Student: The target is a protease inhibitor from rosids, or possibly one domain of it: MTRNQLGPSQLADPSQLAETLIETKSEGKRSLKVTNCKGKSSWPELIGVKGTVAEATIERENPLVDAIIVLEGTPVTRDFLCDRVRVWVNTDGIVTQIPHIG
The binder is a nanobody that starts as: QVQLQESGGGLVQAGGSLRLSCAASGRTDSLTAMGWFRQAPGKEREFVAAVLLILDYTYYADSVKGRFTISRDNAKNTVFLQMNSLKPEDTAVYYCAGLDLHGSPRKAEKYNYWGKGTQVTVSS

A model of the two together, with the target as the first chain:
């Protein structure tokens, strides 16, 4: 089974909602934006947890987001969404990156 | 470009069992998940169960945990829903769905392909 990827559909411009990471503004007029995404936005404690458990935890702790399990190496879109948390897992289904809104 | 065909629905007494099948054809190598949703008259379509096709992760709605089991055959073109300990509130049209993008397998609006549905009726 293969996952088909969406090509990068994202344009890095100010019309996108900003992320919460303010100090990352590196290009004058756009790029990494601060956003007022509501609720908890990062789950560093979920590294090493099974992906399905992490997904349930994320959606319980922030009911406004959709947690999406993604296998490492899968191409993904480069957009930013306040209602999405990608949960990156290895082939054993274990979380390998800090899940965060984006 | 993916076609889904459900089968196995029918009438069963409460406490009984049914096994639904969903055969996928066409460009099935693009699918990342397959799932089952159901819709009773006058209600919104609700999530029942799903499987991620690369990792065999399974997801279940709380209302069916412990009673329903989703599985797939080794060819990866057919997904099954074994439904045990059926209750009248399980009565619905059951839809198979296929997801070819990185969306939550529990969210109906993320699925790209849908079967026509199969009726399951549980008599009390």
């Amino acid at each position: 089974m293969t996952r088909n990827q969406l090509g990068p559909s994202q344009l890095a411009d100010p019309s996108q909602l900003a992320e919460t990471l303010i100090e990352t503004k590196s290009e004058g007029k756009r790029s990494l934006k601060v956003t007022n995404c509501k609720g908890k936005s990062s789950w560093p404690e979920l590294i090493g947890v099974k992906g399905t458990v992490a997904e349930a935890t994320i959606e319980r702790e922030n009911p406004l987001v959709d947690a999406i399990i993604v296998l490492e190496g899968t191409p993904v879109t480069r957009d930013f969404l306040c209602d999405r948390v990608r949960v990156w897992v290895n082939t054993d289904g274990i979380v390998t990156q800090i899940p965060h809104i984006g | 470009q993916v076609q889904l065909q459900e089968s196995g629905g029918g009438l069963v007494q409460a406490g009984g069992s049914l096994r639904l099948s969903c055969a996928a054809s066409g460009r099935t190598d693009s699918l990342t998940a397959m799932g089952w949703f159901r819709q009773a008259p006058g209600k919104e379509r609700e999530f029942v169960a799903a499987v991620l096709l690369i990792l065999d992760y399974t997801y279940y709605a709380d209302s069916v945990k412990g009673r329903f089991t989703i599985s797939r055959d080794n060819a990866k073109n057919t997904v099954f829903l074994q439904m045990n300990s059926l209750k009248p509130e399980d009565t619905a049209v059951y839809y198979c769905a296929g997801l070819d993008l990185h969306g939550s397998p529990r969210k109906a609006e993320k699925y790209n392909y849908w079967g026509k549905g199969t009726q399951v009726t549980v008599s009390s």
Where do they meet?

Tutor: The target site spans helical T52, E55 and E59, strand residues D66 to L71 and V89, and loop residues T74 to T77, N90, T91 and G93. Numbering is sequential along each chain, with no antibody scheme. Every structure and binding outcome here is a prediction from modeling, not a measurement.

In the binder's CDR2, L52 rests on target I69, I54 on L71, and Y57 on T52 and I69, while Y59 hydrogen-bonds to E55. In CDR3, H102 lies against V70 and T74, R106 forms salt bridges with E55 and E59, and K107 pairs with D66.

Student: Swaps are in the binder, each compared with the parent, the best design so far. What does S104->D in CDR3 do?

Tutor: It is predicted to impair binding. Serine only grazes target D66 and I68, and the aspartate variant has no reliable pose. A negative charge near E55, E59 and D66 is plausibly repelled.

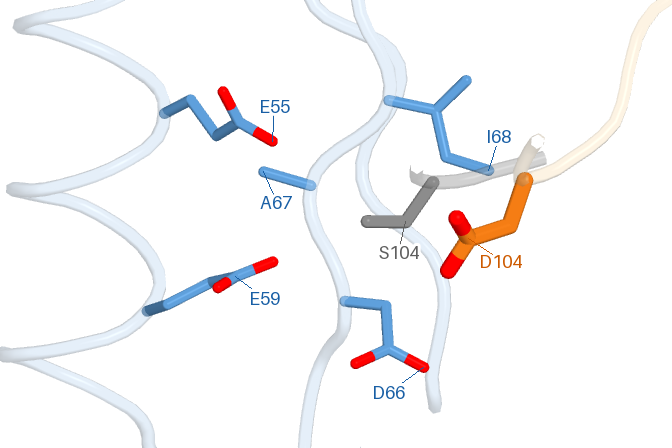
S104->D beside target E55, E59 and D66, with the old side chain gray, the new one orange and target residues blue. Throughout, dashed lines are the polar contacts of just the one model drawn; the text counts only contacts that most of the models share.

Student: What about S30->A + L31->Y + Y57->R?

Tutor: Together they are expected to reduce affinity. The CDR1 residues S30 and L31 have no steady contact, whereas Y57 covers target T52 and I69. Arginine may suit that patch poorly, but the variant cannot be placed confidently and no swap is isolated.

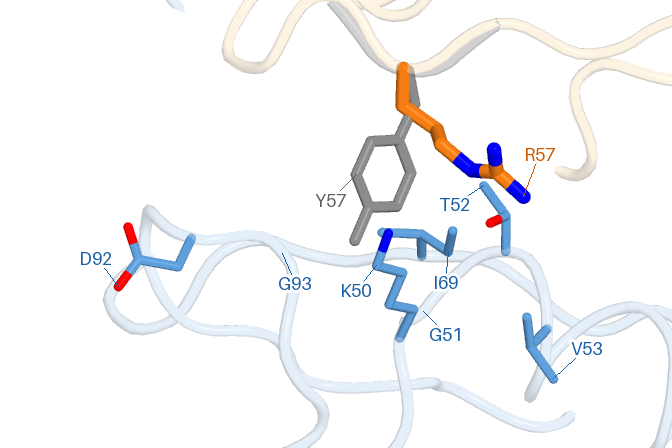
Y57->R laid onto the parent's pose, near target T52 and I69.

Student: And R106->Y in CDR3?

Tutor: That is predicted to be damaging. Neutral tyrosine cannot replace arginine's salt bridges to target E55 and E59, a likely reason that no convincing pose emerges.

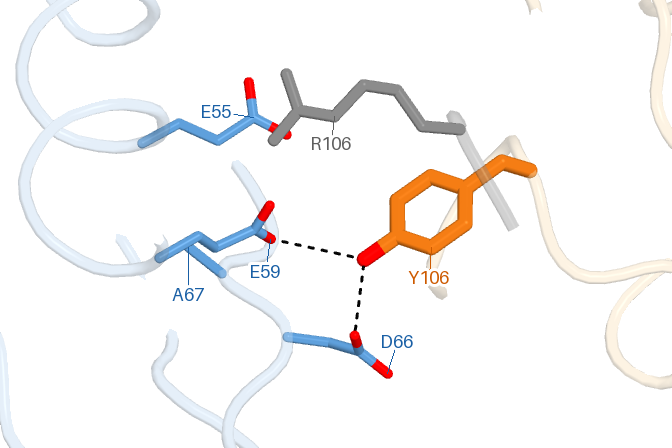
R106->Y near target E55 and E59.

Student: How does H102->P + G103->Y + S104->K fare?

Tutor: It is predicted to improve binding and becomes the parent. P102 keeps histidine's contacts with target V70 and T74, and Y103, like glycine, only brushes I68. K104 forms salt bridges with E55 and E59, lies against D66 and hydrogen-bonds to the A67 backbone. The pose shifts, and binder R106 lets go of E59. Lysine suits this acidic patch, though the gain belongs to the swaps together.

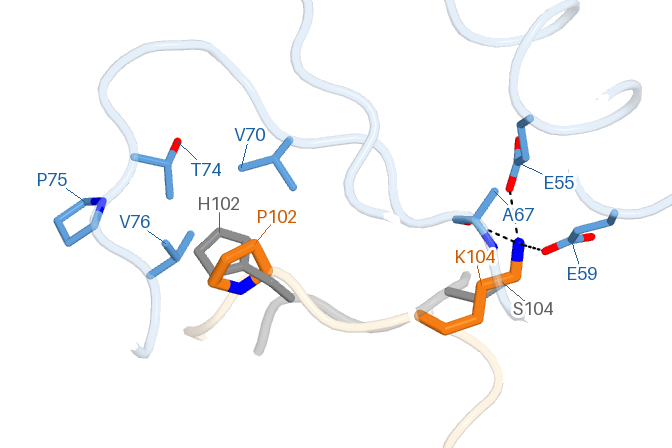
H102->P and S104->K with target E55, E59, A67, V70 and T74.

Student: What happens with Y59->F in CDR2?

Tutor: Affinity is expected to drop sharply, and no dependable pose remains. Phenylalanine keeps the ring but lacks the hydroxyl that bonds to target E55, suggesting that this hydrogen bond matters greatly.

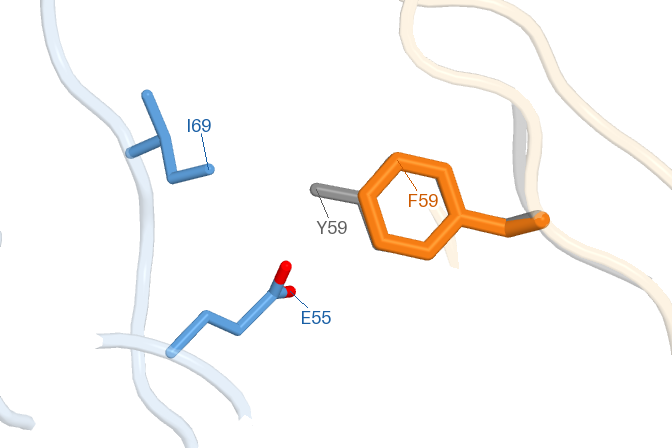
Y59->F laid onto the parent's pose, beside target E55 and I69.

Student: And L52->F in the same loop?

Tutor: It is predicted to impair binding. Both side chains sit against target I69, so the contacts don't explain the loss. The rigid ring may simply fit less well.

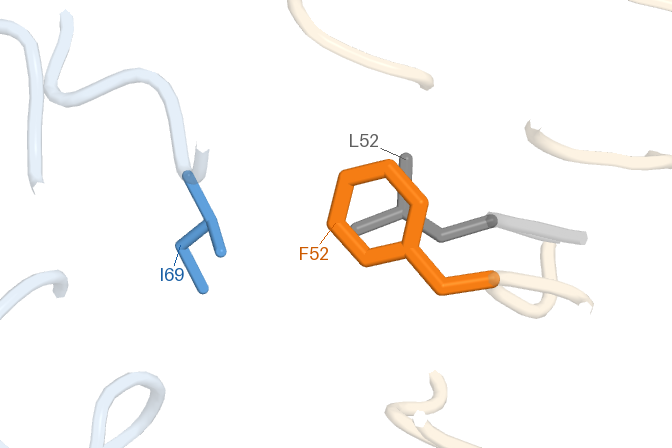
L52->F beside target I69.

Student: What does K104->L do?

Tutor: The prediction is that it is severely damaging, with no trustworthy pose. Leucine can form neither lysine's salt bridges to target E55 and E59 nor its hydrogen bond to A67. It would also put a nonpolar group among carboxylates, which are costly to strip of water.

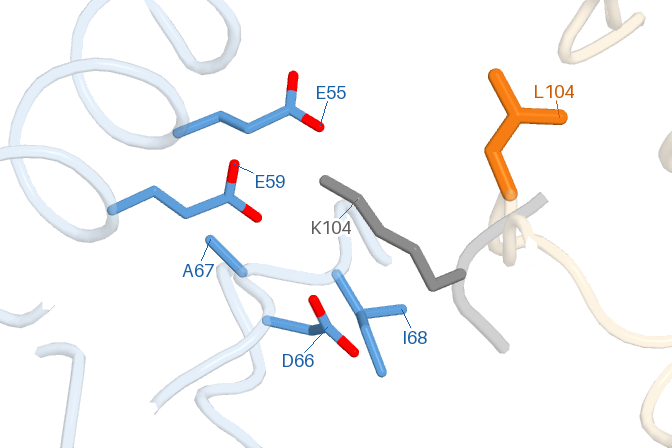
K104->L laid onto the parent's pose, near target E55, E59, D66 and A67.

Student: How about Y103->L?

Tutor: This is expected to reduce affinity greatly. Tyrosine only skims target I68, yet the leucine variant has no credible pose. So faint a contact doesn't account for the effect.

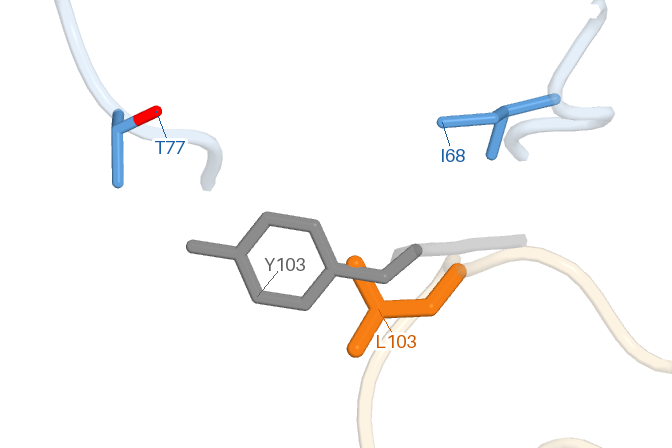
Y103->L near target I68 and T77.

Student: And K104->Y?

Tutor: Tyrosine is predicted to impair binding. It rests on target I68, giving up lysine's links to E55, E59, D66 and A67. The pose shifts: binder Y57 bonds to the G51 backbone, Y103 reaches V70 as P102 leaves it, and R106 gains a salt bridge to E55. These additions apparently cannot make up for the lysine.

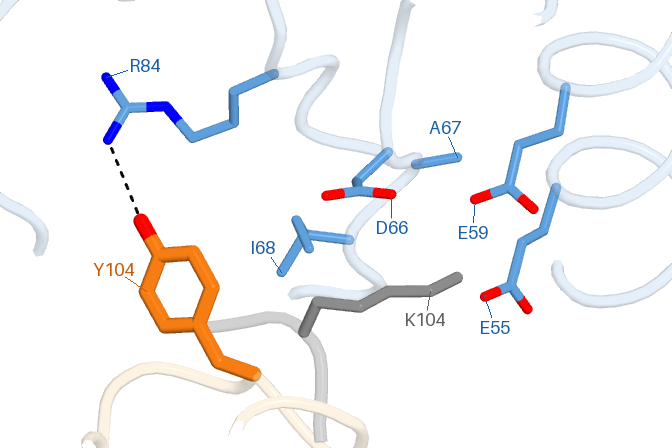
K104->Y with target E55, E59, D66, A67 and I68.

Student: What comes of Y103->D?

Tutor: It is expected to enhance affinity greatly and is carried forward. Aspartate, like tyrosine, hardly meets target I68, while over in CDR2, binder L55 gains contact with V89. The local contacts leave the gain unexplained; an effect on loop shape or seating is possible.

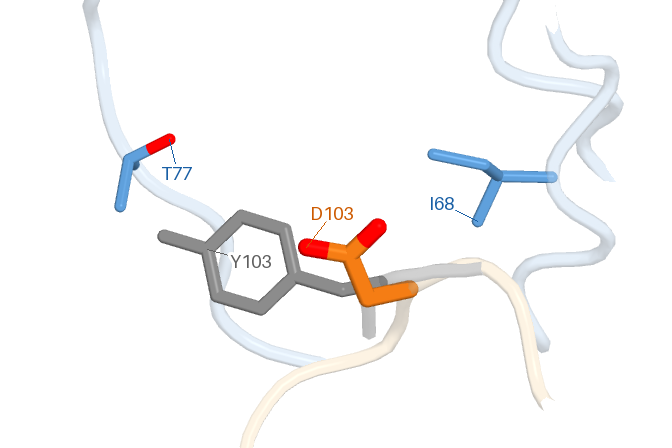
Y103->D near target I68 and T77.

Student: What about D56->G in CDR2?

Tutor: The swap is predicted to be advantageous, giving a new parent. Neither residue touches the target steadily, but binder L55 gains contact with L71 while Y57 loses contact with G51. Glycine allows backbone angles that other residues disfavor, which may help its neighbor settle.

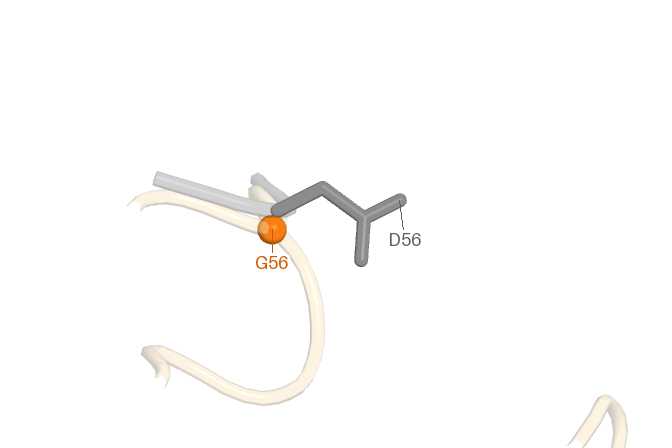
D56->G, with no target residue close enough to be drawn.

Student: And P102->I in CDR3?

Tutor: Binding is predicted to be badly impaired. Proline lies against target V70, T74 and V76 in this parent, and isoleucine misses V76. Binder L101 gains P75 and T77, and D103 pairs with R84, but L55 leaves V89 and T91, and Y57 loses a hydrogen bond to the G93 backbone. Proline's constrained backbone may help both loops engage at once.

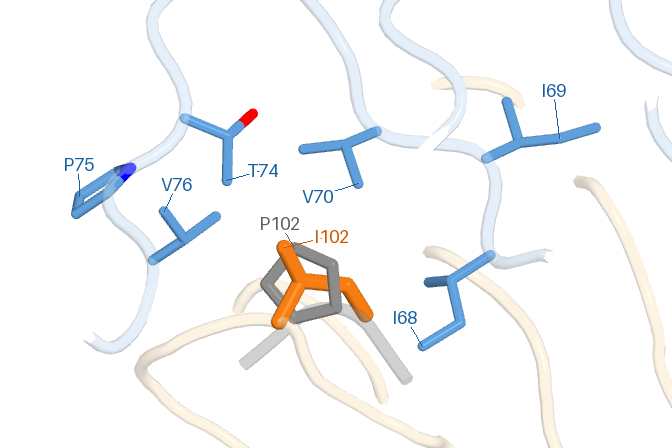
P102->I beside target V70, T74 and V76.

Student: How does Y57->I fare?

Tutor: It is expected to enhance affinity, so it joins the parent. Isoleucine keeps the contacts with target T52 and I69 while giving up the hydrogen bond to G93. A compact nonpolar fit seems to count for more here than that bond.

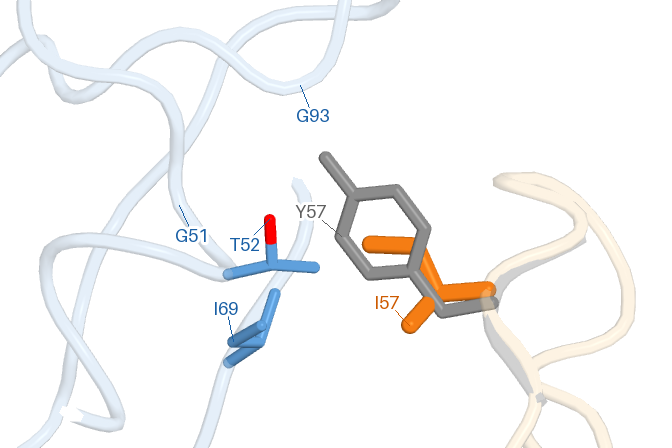
Y57->I with target T52, I69 and G93.

Student: What does Y59->R do?

Tutor: It is predicted to be damaging. A salt bridge to target E55 replaces tyrosine's hydrogen bond and packing there, and binder K104 gains contact with I68. Taken with the phenylalanine variant, this suggests that the position needs both ring and hydroxyl.

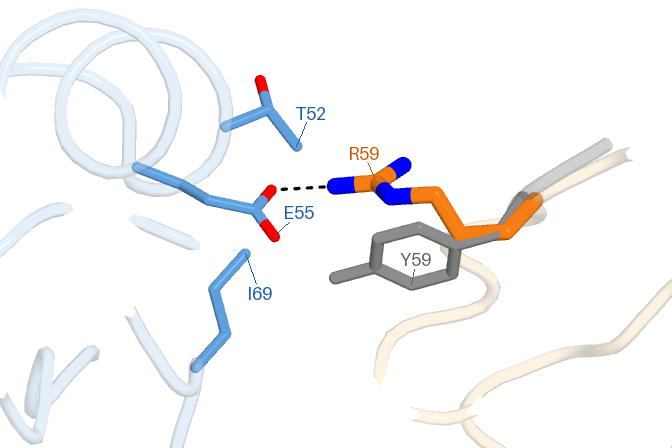
Y59->R beside target E55.

Student: And T32->Y + D103->L + K104->S?

Tutor: The combination is expected to reduce affinity. In CDR1, threonine's faint contact with target T74 gives way to a tyrosine hydrogen bond with the I69 backbone. L103 grazes I68 and R84, and S104 keeps only the D66 contact. Binder R106 takes over E55 and E59, but I54 loses L71, L55 loses T91 and P102 loses T74. Removing lysine probably contributes, though the swaps cannot be separated.

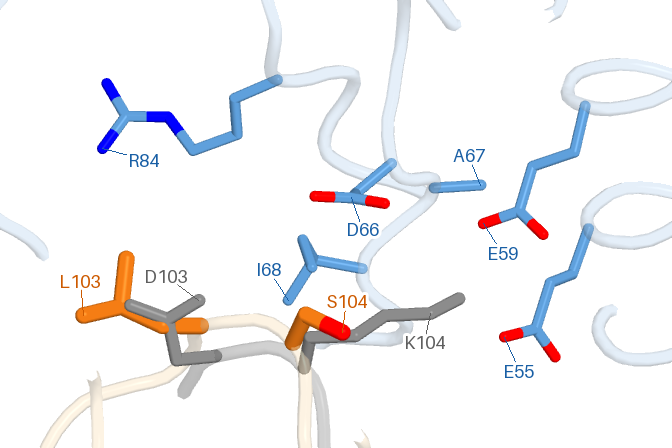
K104->S and D103->L with target E55, E59, D66, I68 and R84.

Student: What about L55->Y in CDR2?

Tutor: It is predicted to impair binding severely. Tyrosine keeps leucine's contacts with target L71, V89 and T91 and adds G93, so the contacts alone offer no explanation. The spot may be too snug or too nonpolar for a ring bearing a hydroxyl.

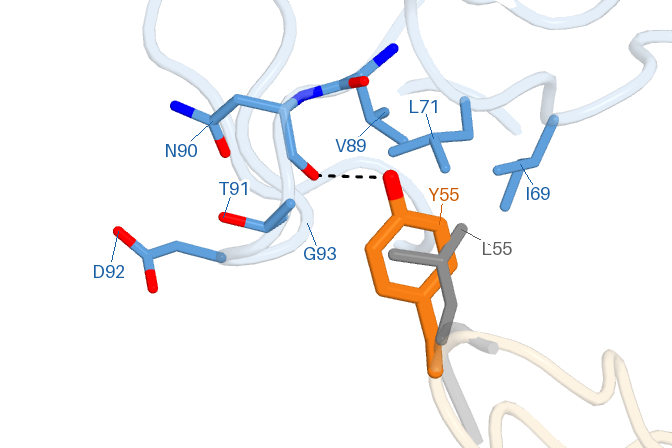
L55->Y with target L71, V89, T91 and G93.

Student: How does L52->T + L55->R + Y59->F turn out?

Tutor: A large loss of affinity is expected, and the model finds no secure pose. The swaps shrink the side chain on target I69, bring a charge to L71 and V89, and remove the hydroxyl that bonds to E55. Y59->F alone is predicted to be very damaging in an earlier parent, so this says little about the other two.

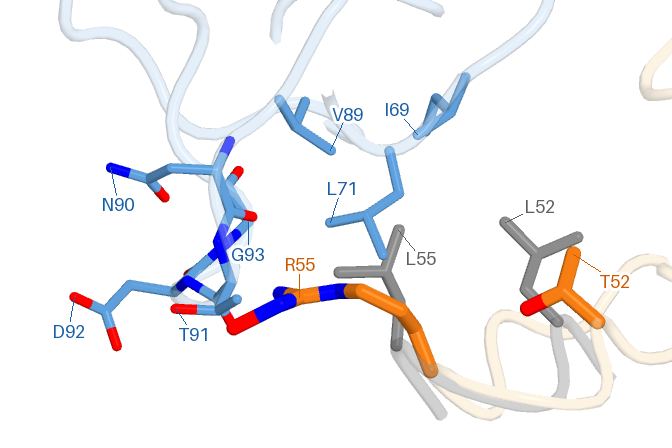
L55->R and L52->T near target I69, L71, V89 and T91.

Student: And L55->Y + I57->L + P102->F?

Tutor: These are predicted to be highly damaging. Y55 keeps leucine's partners and bonds to the target's L71 backbone. L57 holds T52 but trades I69 for K50, and F102 holds V70 and T74 but trades V76 for L71. Binder I54 loses L71, while K104 gains I68. The rings may crowd L71, although L55->Y alone could account for much of the loss.

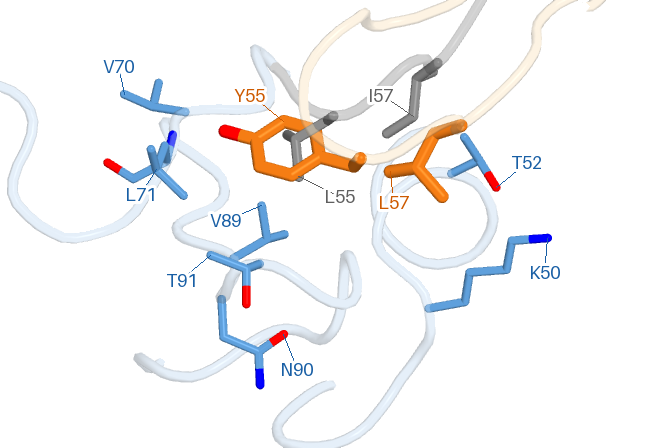
L55->Y and I57->L with target K50, T52, L71, V89 and T91.

Student: Which design comes out best overall?

Tutor: It carries D56->G + Y57->I + H102->P + G103->D + S104->K relative to the start. Its modeled interface is confident, and it is predicted to bind far better than the starting nanobody: QVQLQESGGGLVQAGGSLRLSCAASGRTDSLTAMGWFRQAPGKEREFVAAVLLILGITYYADSVKGRFTISRDNAKNTVFLQMNSLKPEDTAVYYCAGLDLPDKPRKAEKYNYWGKGTQVTVSS

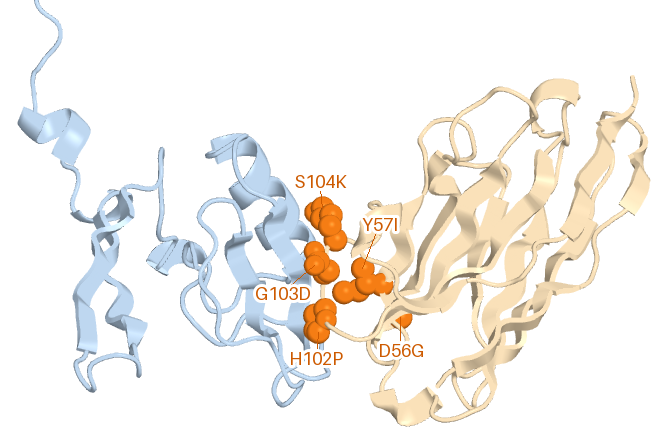
The final complex, with the target pale blue, the binder pale orange and side chains that differ from the start as orange spheres.

Student: So what does this target want from a binder?

Tutor: The predictions favor charged and polar groups at its acidic patch. Binder K104 reaches E55, E59 and the A67 backbone, K107 pairs with D66, and Y59 offers E55 a ring and a hydroxyl. R106 is favored over tyrosine in the starting design, although it lacks a steady contact in the final one.

Across the more nonpolar surface, they favor aliphatic side chains: binder L52 and I57 on I69, I54 on L71, L55 on L71, V89 and T91, and P102 on V70, T74 and V76. G56 and D103 are favored too, perhaps through loop shape, since they make little or no contact.

They argue against aromatic rings at binder positions 52 and 55, isoleucine at 102, leucine at 103, acidic or hydrophobic residues at 104, and phenylalanine or arginine at 59. An added contact is no guarantee of better predicted binding, particularly when it displaces others.